Side-chain swaps in a minibinder against a GntR-type protein

The surface covered by the binder is a mostly helical face near the C-terminus of the target, an HTH gntR-type domain-containing protein from unclassified Gammaproteobacteria. Hydrophobic side chains lie along it, bordered by lysines and acidic residues. The binder has 81 residues and meets this face mainly with its second helix. All structures and effects described here come from calculations on the modelled interface, not from experiments.

Target sequence: MAINNINISDELYITLRNEVLNGQYLPGERMPSERDIAKKFDVSRGVAREAYKKLQQLGLLNIESSGSRVISIKECTLDCLGPLLDLKEIPDPNIMEEALDIGYHLIDLAVPKAIANNQKSLLKKIKSLKRRKNINPRELFFIFAEDSEHLVLLFITNGLKKELLGKLESAGYSPKYDQKVIISLLSSLEKSIEEKNTSKSIEILKGAFDFTRKQLRINLNKLIDSRN

Starting binder: GDDEDEDDFRDAIREAREYFEDAMEEIREEARRDDRDPSSDEARRAVERRFRREMRDAREEFESALEFALFVGRFTRRDDR

Folding the sequences together gives this model.
Amino acid sequence: MAINNINISDELYITLRNEVLNGQYLPGERMPSERDIAKKFDVSRGVAREAYKKLQQLGLLNIESSGSRVISIKECTLDCLGPLLDLKEIPDPNIMEEALDIGYHLIDLAVPKAIANNQKSLLKKIKSLKRRKNINPRELFFIFAEDSEHLVLLFITNGLKKELLGKLESAGYSPKYDQKVIISLLSSLEKSIEEKNTSKSIEILKGAFDFTRKQLRINLNKLIDSRN
Amino acid sequence: GDDEDEDDFRDAIREAREYFEDAMEEIREEARRDDRDPSSDEARRAVERRFRREMRDAREEFESALEFALFVGRFTRRDDR
Repeated sequence: MAINNINISDELYITLRNEVLNGQYLPGERMPSERDIAKKFDVSRGVAREAYKKLQQLGLLNIESSGSRVISIKECTLDCLGPLLDLKEIPDPNIMEEALDIGYHLIDLAVPKAIANNQKSLLKKIKSLKRRKNINPRELFFIFAEDSEHLVLLFITNGLKKELLGKLESAGYSPKYDQKVIISLLSSLEKSIEEKNTSKSIEILKGAFDFTRKQLRINLNKLIDSRN
Repeated sequence: GDDEDEDDFRDAIREAREYFEDAMEEIREEARRDDRDPSSDEARRAVERRFRREMRDAREEFESALEFALFVGRFTRRDDR
């Protein structure tokens, strides 16, 4: 990984971001001037300015001529999910569960649309998935979201994927699933899709999703426990 | 076929049980190795807390794997059509 002057600005941005998210600066509070931040962290004023612009782009800071003020996390978008998960080395399982609650309920919307719009594409993608080693059933969620042709659902799914997967990998999350059981699940799902049985397809996918998030909870708790 | 699927689920249940039993034995062996003369009540309590956590985690993992195998089996063993 290359290090340059942009990385210094990114390092300051991450530090200030975490201070805001941890409550060091409260919503509505005026941040120190760019000059004061530059002095405190021994960086140029330009570096401090870039860090403040990144905070504004994330939605945590409002930069005005009269000063810069902290914006409440409650006004942020999904872009704050990754930063919240990054506050600890092991992602907070409760925040992960909140994100997965959203994904769980998107299944009710995604499955009927995907079957109605893209039955053949679903079947092709599931057959391809069955050929992989170490199949992770979470891939089913992404397959149905893609084939639903529901653009806003896809934006939400992509946002959750972007914010969660990199953090899980860096934390060492690597679940193992009984592959014979997963392949049988996929075969049952193929049959229900072929029959256009949306109710059964939802039941199968929600069961796989519930299993996946229980495995996530167990594994994250193990990682947290091993650090204590 | 259906016979192959039934054998696969029976095998998955057996494997989950064997995994659980192996994990339990591993935890017991680790506890025995860590059972040096504890220098304090705090050191002893730390070993006991770790042992309890590992036992709980192994049980949860077994129960989850079993529940999932049984869930999947409902769709392959039974003809619901």

Residues numbered above 81 belong to the target, and every swap is made in the binder. Each variant is compared with the baseline, meaning the best design so far, which is initially the starting binder.

The first variant, R53Y+F68M, ranks worse than the baseline. In the starting binder, R53 rests against target D225, while F68 lies on the hydrophobic patch formed by V181, I182 and F211. The variant has no reliably predicted placement, so its contacts cannot be read. Trading a flat ring for flexible methionine may loosen the fit, but removing the positive charge beside D225 could matter too.

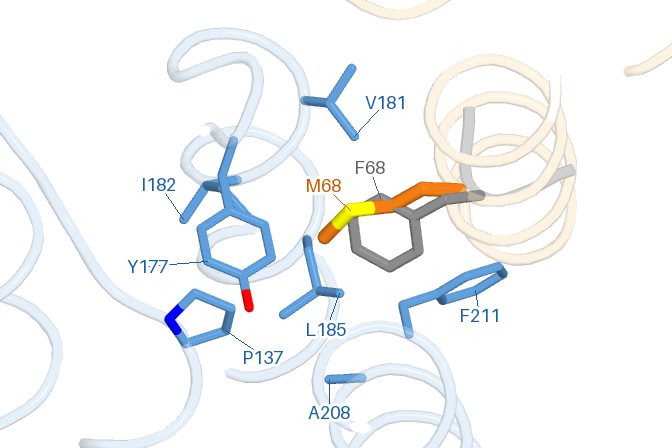
F68M near target V181, I182 and F211, with the old side chain in gray, the new one in orange and target residues in blue. Only one of the repeated predictions is pictured each time, with dashes for its possible hydrogen bonds; the description keeps to bonds found in a majority of the models.

F68P+T76E scores far below the baseline, and again the model cannot place the binder with confidence. Proline removes the ring from the same patch and, lacking a backbone amide hydrogen, tends to break a helix. That is the likelier cause, since T76 only grazes target S184 and S188, though the added glutamate may contribute.

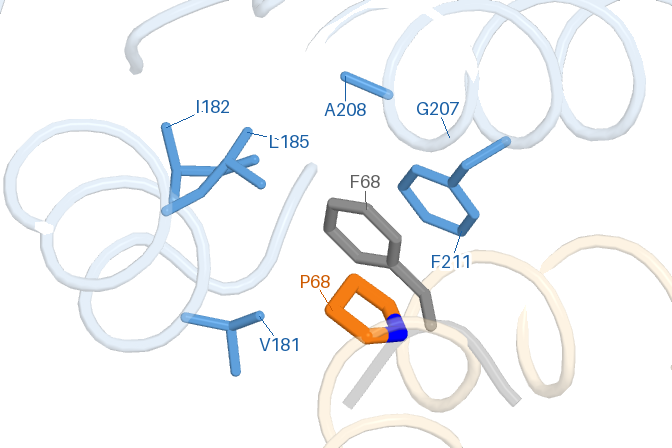
F68P, with the variant laid onto the earlier design's pose, near target V181, I182 and F211.

D57F+S64L is favored by the calculation. Binder D57 sits against target K222 but also near D225, a like charge. Phenylalanine removes that repulsion and spreads across N221, K222 and D225. At position 64, serine touches K214 and hydrogen bonds to Q215. Leucine gives up the bond but lies against both residues and reaches F211 and I218. Both swaps plausibly help by covering more surface, including the nonpolar stems of the lysines, and both enter the baseline.

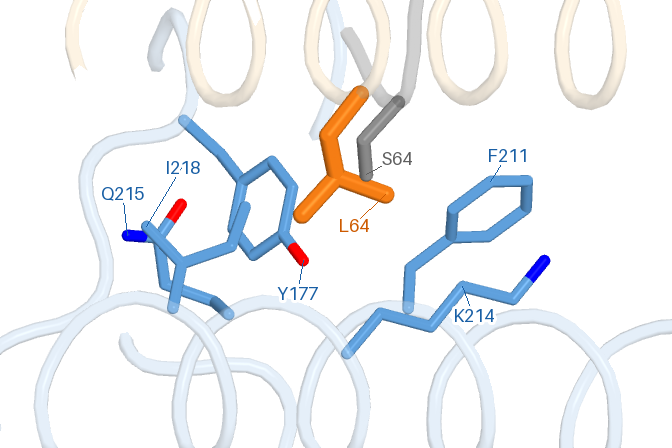
S64L beside target F211, K214, Q215 and I218.

With F71V+F75S, the design is expected to be a much weaker binder. Baseline F71 covers target I204 and G207, where the absence of a glycine side chain leaves room for a ring. F75 rests on K200, E203 and I204. The variant yields no dependable model of the complex, probably because two small side chains cannot cover what the rings do.

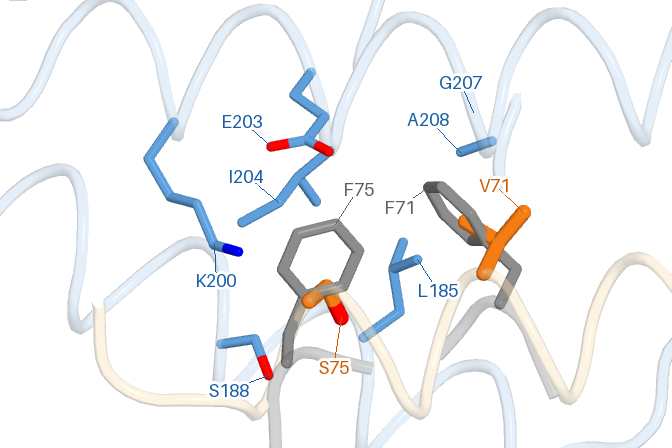
F71V+F75S near target K200, E203, I204 and G207.

E67K+F71N ranks worse. Binder E67 loses its salt bridge with target K214, and neither the new lysine nor the asparagine keeps a consistent contact. Binder E61 also exchanges its salt bridge with K222 for a hydrogen bond to N219. The reversed charge and the polar replacement for a ring are both reasonable suspects.

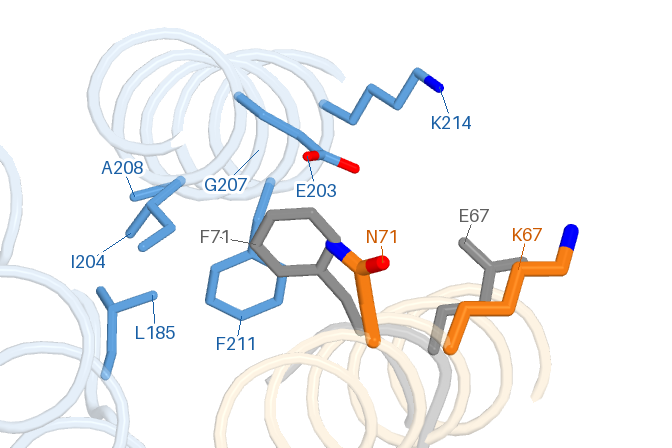
E67K+F71N near target I204, G207 and K214.

Y19D+E54Q scores above the baseline. Binder Y19, on the first helix, leans on target K176, whereas the aspartate has no lasting contact. Position 54 has none before or after. Elsewhere, binder E15 loses a salt bridge with K180 and L64 loses touch with I218. The contacts do not explain this gain, but both swaps are carried forward.

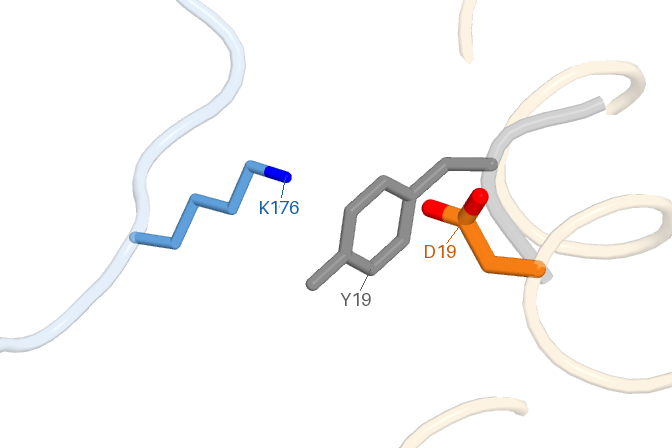
Y19D beside target K176.

The calculation strongly disfavors R53Y+V72M. In this baseline, R53 forms a salt bridge with target D225, which tyrosine hardly reaches. Binder V72 fits against V181, S184 and L185, and methionine retains V181 and L185 but not S184. Although L64 regains I218, the lost charge pair and a less snug fit at 72 may outweigh it.

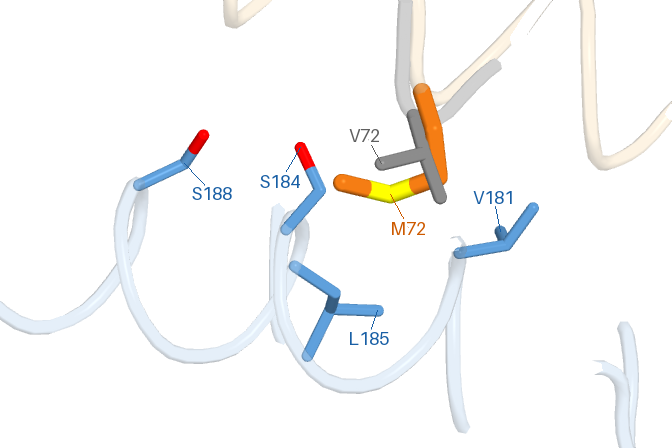
V72M among target V181, S184 and L185.

E67R+F75W is predicted to bind more weakly than the baseline. Arginine turns the salt bridge with target K214 into a meeting of positive charges. Tryptophan covers K200, E203 and I204 as phenylalanine does, but the backbone hydrogen bond from position 75 to S188 disappears, as does the salt bridge between binder D11 and target K180. The larger ring brings no new partners to offset these losses.

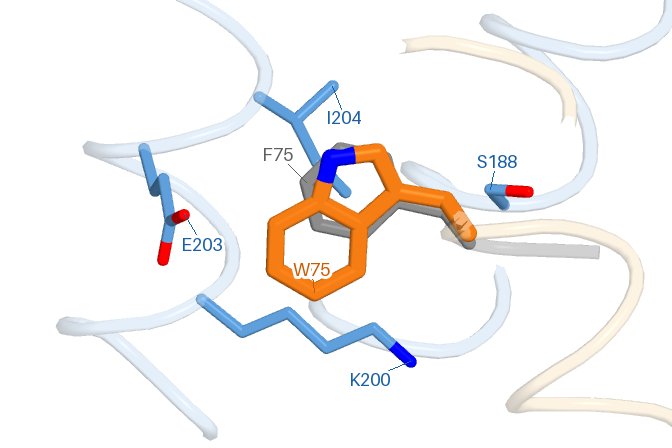
F75W beside target S188, K200, E203 and I204.

R53L+F71L scores below the baseline. Leucine at 53 still touches target D225 but cannot pair with its charge. Leucine at 71 keeps G207 and loses I204, while binder F75 picks up L185. The result suggests that being hydrophobic is not enough at one or both positions.

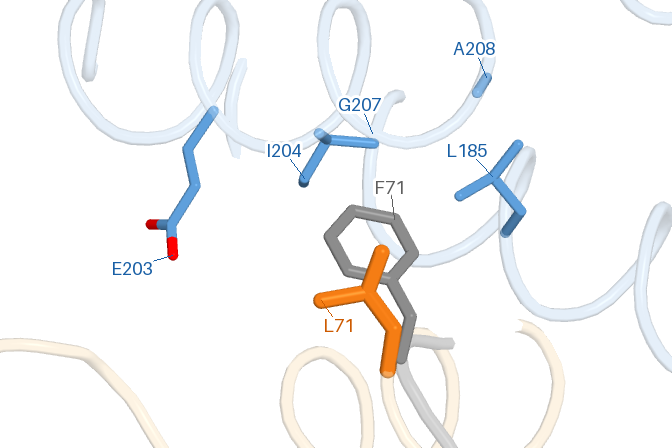
F71L near target I204 and G207.

D11T+E60P ranks far worse, and the complex can no longer be modelled with confidence. In the baseline, D11 pairs with target K180 and E60 lies against I218. Threonine removes the charge, while proline lands in the middle of the main binding helix. A distorted helix could displace many side chains at once, which would account for so large a drop.

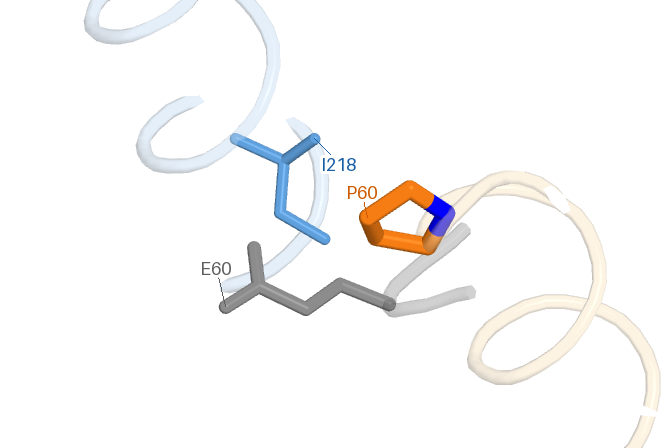
E60P beside target I218.

L64Y+F75W is expected to be a far weaker binder. Tyrosine touches target F211, K214 and Q215, just as leucine does, and tryptophan again keeps its neighbors while losing the backbone bond to S188. The D11 salt bridge with K180 goes too, along with the contact between binder E61 and I218. Both side chains grow without gaining partners, so they may be nudging the helix out of position.

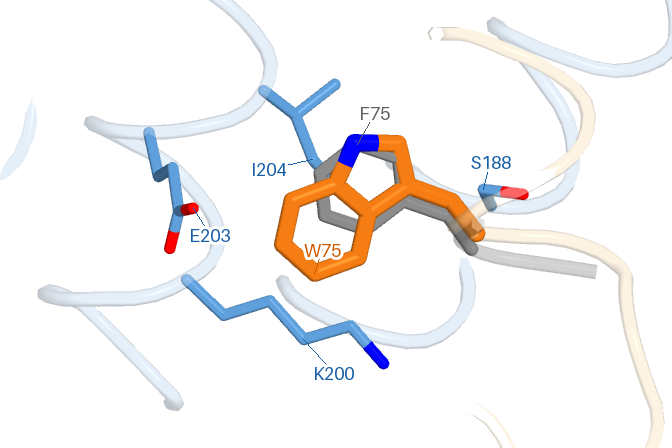
F75W near target S188, K200, E203 and I204.

F71Y+V72L is disfavored by the calculation. Tyrosine stays over target G207 and adds a hydrogen bond to the backbone of E203, but leaves I204. Leucine, like methionine earlier, keeps V181 and L185 and loses S184. Binder F75 also slips off K200. The new hydrogen bond apparently does not repay the lost packing.

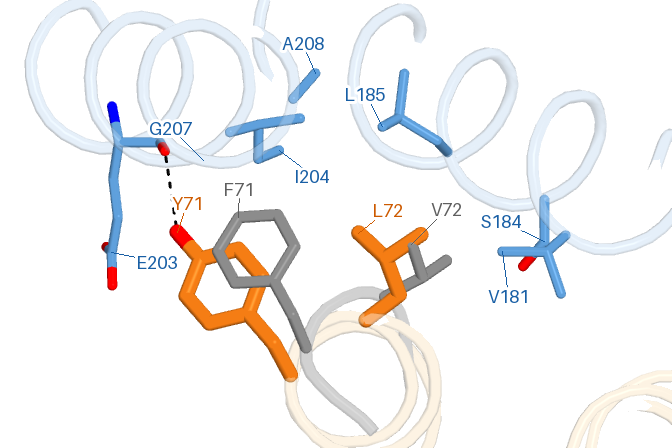
F71Y+V72L among target V181, S184, L185, E203, I204 and G207.

F57W+L64F ranks about level with the baseline. Tryptophan loses target N221 but hydrogen bonds to D225. Phenylalanine keeps leucine's partners and adds P175, Y177 and I218, so position 64 can accommodate a ring. Elsewhere, binder R56 takes over the D225 salt bridge from R53, A12 and E67 gain packing, D11 parts from K180 and E60 from I218. Gains and losses seem to cancel, and neither swap is kept.

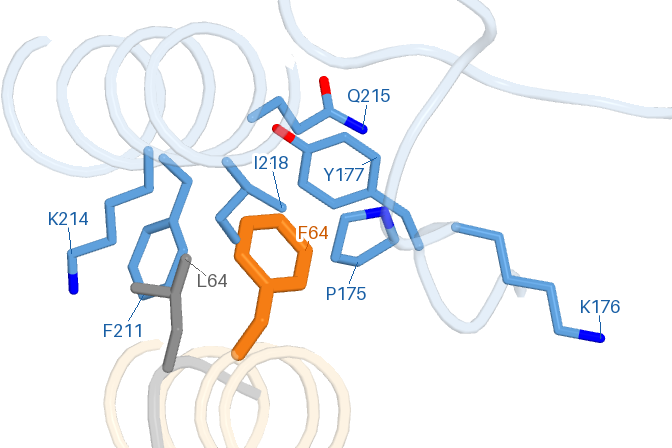
L64F among target P175, Y177, F211, K214, Q215 and I218.

E15R+G73Y is expected to be a stronger binder. Binder E15 sits near target D178, acid beside acid. Arginine converts this into a salt bridge and lies along both D178 and K180, though it brings a positive charge near the lysine and the D11 pairing with K180 is lost. Position 73 has no persistent target contact either way, but replacing glycine may steady the helix. The charge reversal is the more visible explanation, and both swaps join the baseline.

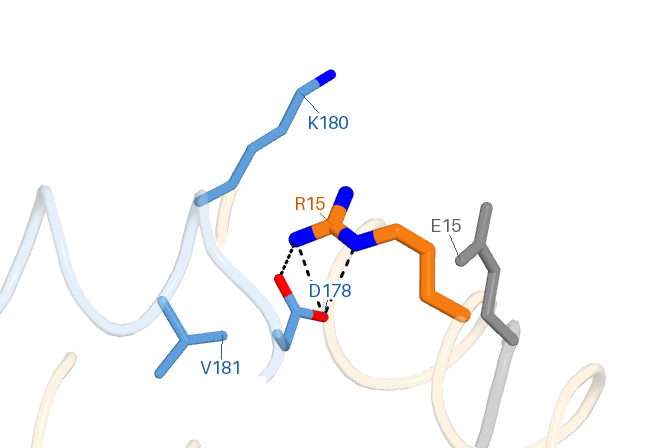
E15R beside target D178 and K180.

R15Q+F57G scores below this new baseline. Glutamine only brushes target D178, and glycine gives up N221, K222 and D225 for a faint touch on I218. Binder R53 loses its packing on D225, while D11 recovers its salt bridge with K180. The drop is consistent with R15, F57 or both being useful, although glycine may also loosen the helix.

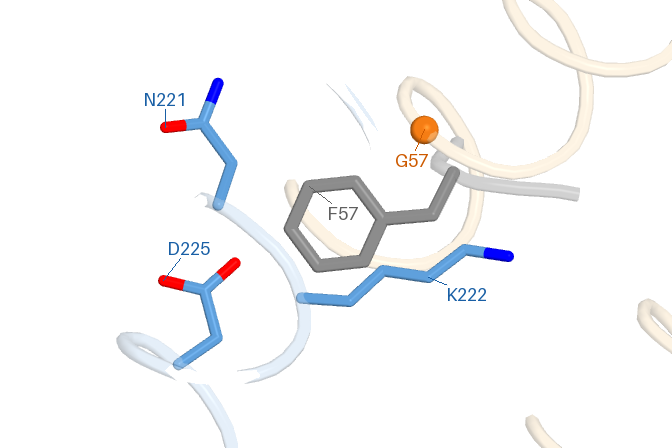
F57G near target N221, K222 and D225.

For E61S+D79P, the calculation shows essentially no preference. Binder E61 hydrogen bonds to target Q215, rests on I218 and pairs with K222, whereas serine just skims I218. Proline abandons the links from D79 to S188, K191 and K200. Binder F75 loses K200 and I204, and R78 its salt bridge with E203. In return, T76 engages S188 and I204, and Y73 reaches V181. This rearrangement may compensate, and a proline near the end of the helix should disturb less than a central one. The baseline stays as it is.

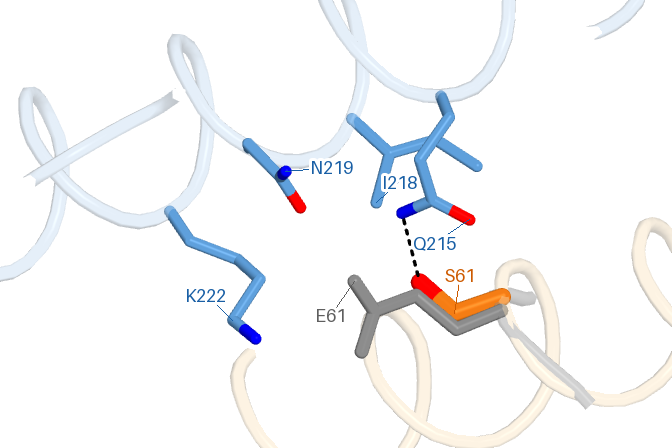
E61S near target Q215, I218 and K222.

R15Y+F68Y ranks far worse. Tyrosine at 15 scarcely meets target D178, so that salt bridge is lost, though D11 again pairs with K180. Tyrosine at 68 keeps V181, I182 and F211 but brings a hydroxyl into a hydrophobic patch. Burying that polar group could be costly, although the contacts alone do not explain the size of the drop.

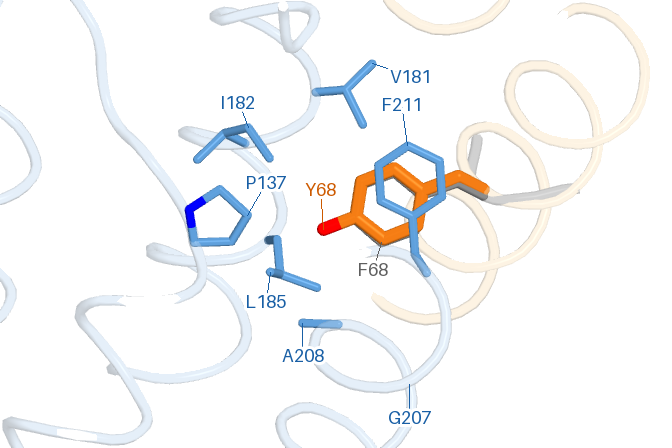
F68Y among target V181, I182 and F211.

The best design overall carries E15R+Y19D+E54Q+D57F+S64L+G73Y. It ranks far better than the starting binder, and its interface is predicted with confidence.

Final binder: GDDEDEDDFRDAIRRAREDFEDAMEEIREEARRDDRDPSSDEARRAVERRFRRQMRFAREEFELALEFALFVYRFTRRDDR

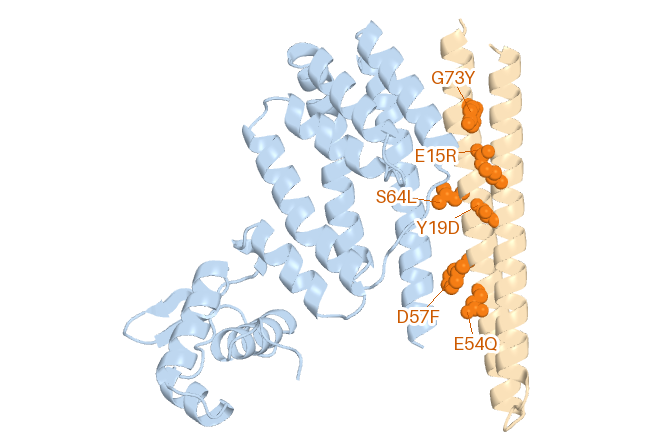
The whole final complex, with the target in pale blue, the binder in pale orange and side chains that differ from the start as orange spheres.

Because the swaps come in pairs, the preference at any single position is an inference. The predictions favor a hydrophobic stripe along the binder's second helix. This means phenylalanine at 68 on target V181, I182 and F211, at 71 over G207, and at 75 on K200, E203 and I204, with compact valine at 72 against V181, S184 and L185. Leucine at 64 and phenylalanine at 57 extend the stripe toward I218 and K222. A larger pair of rings there is tolerated without gain.

Around this stripe, the predictions favor complementary charge: arginine at 15 for target D178, arginine at 53 for D225, and glutamate rather than a basic residue at 67, near K214. The polar contacts of binder E61 and D79 appear more replaceable. The changes to avoid, by these calculations, are proline within the body of the binding helix, smaller or more polar replacements for the rings at 68, 71 and 75, longer side chains at 72, and tryptophan at 75.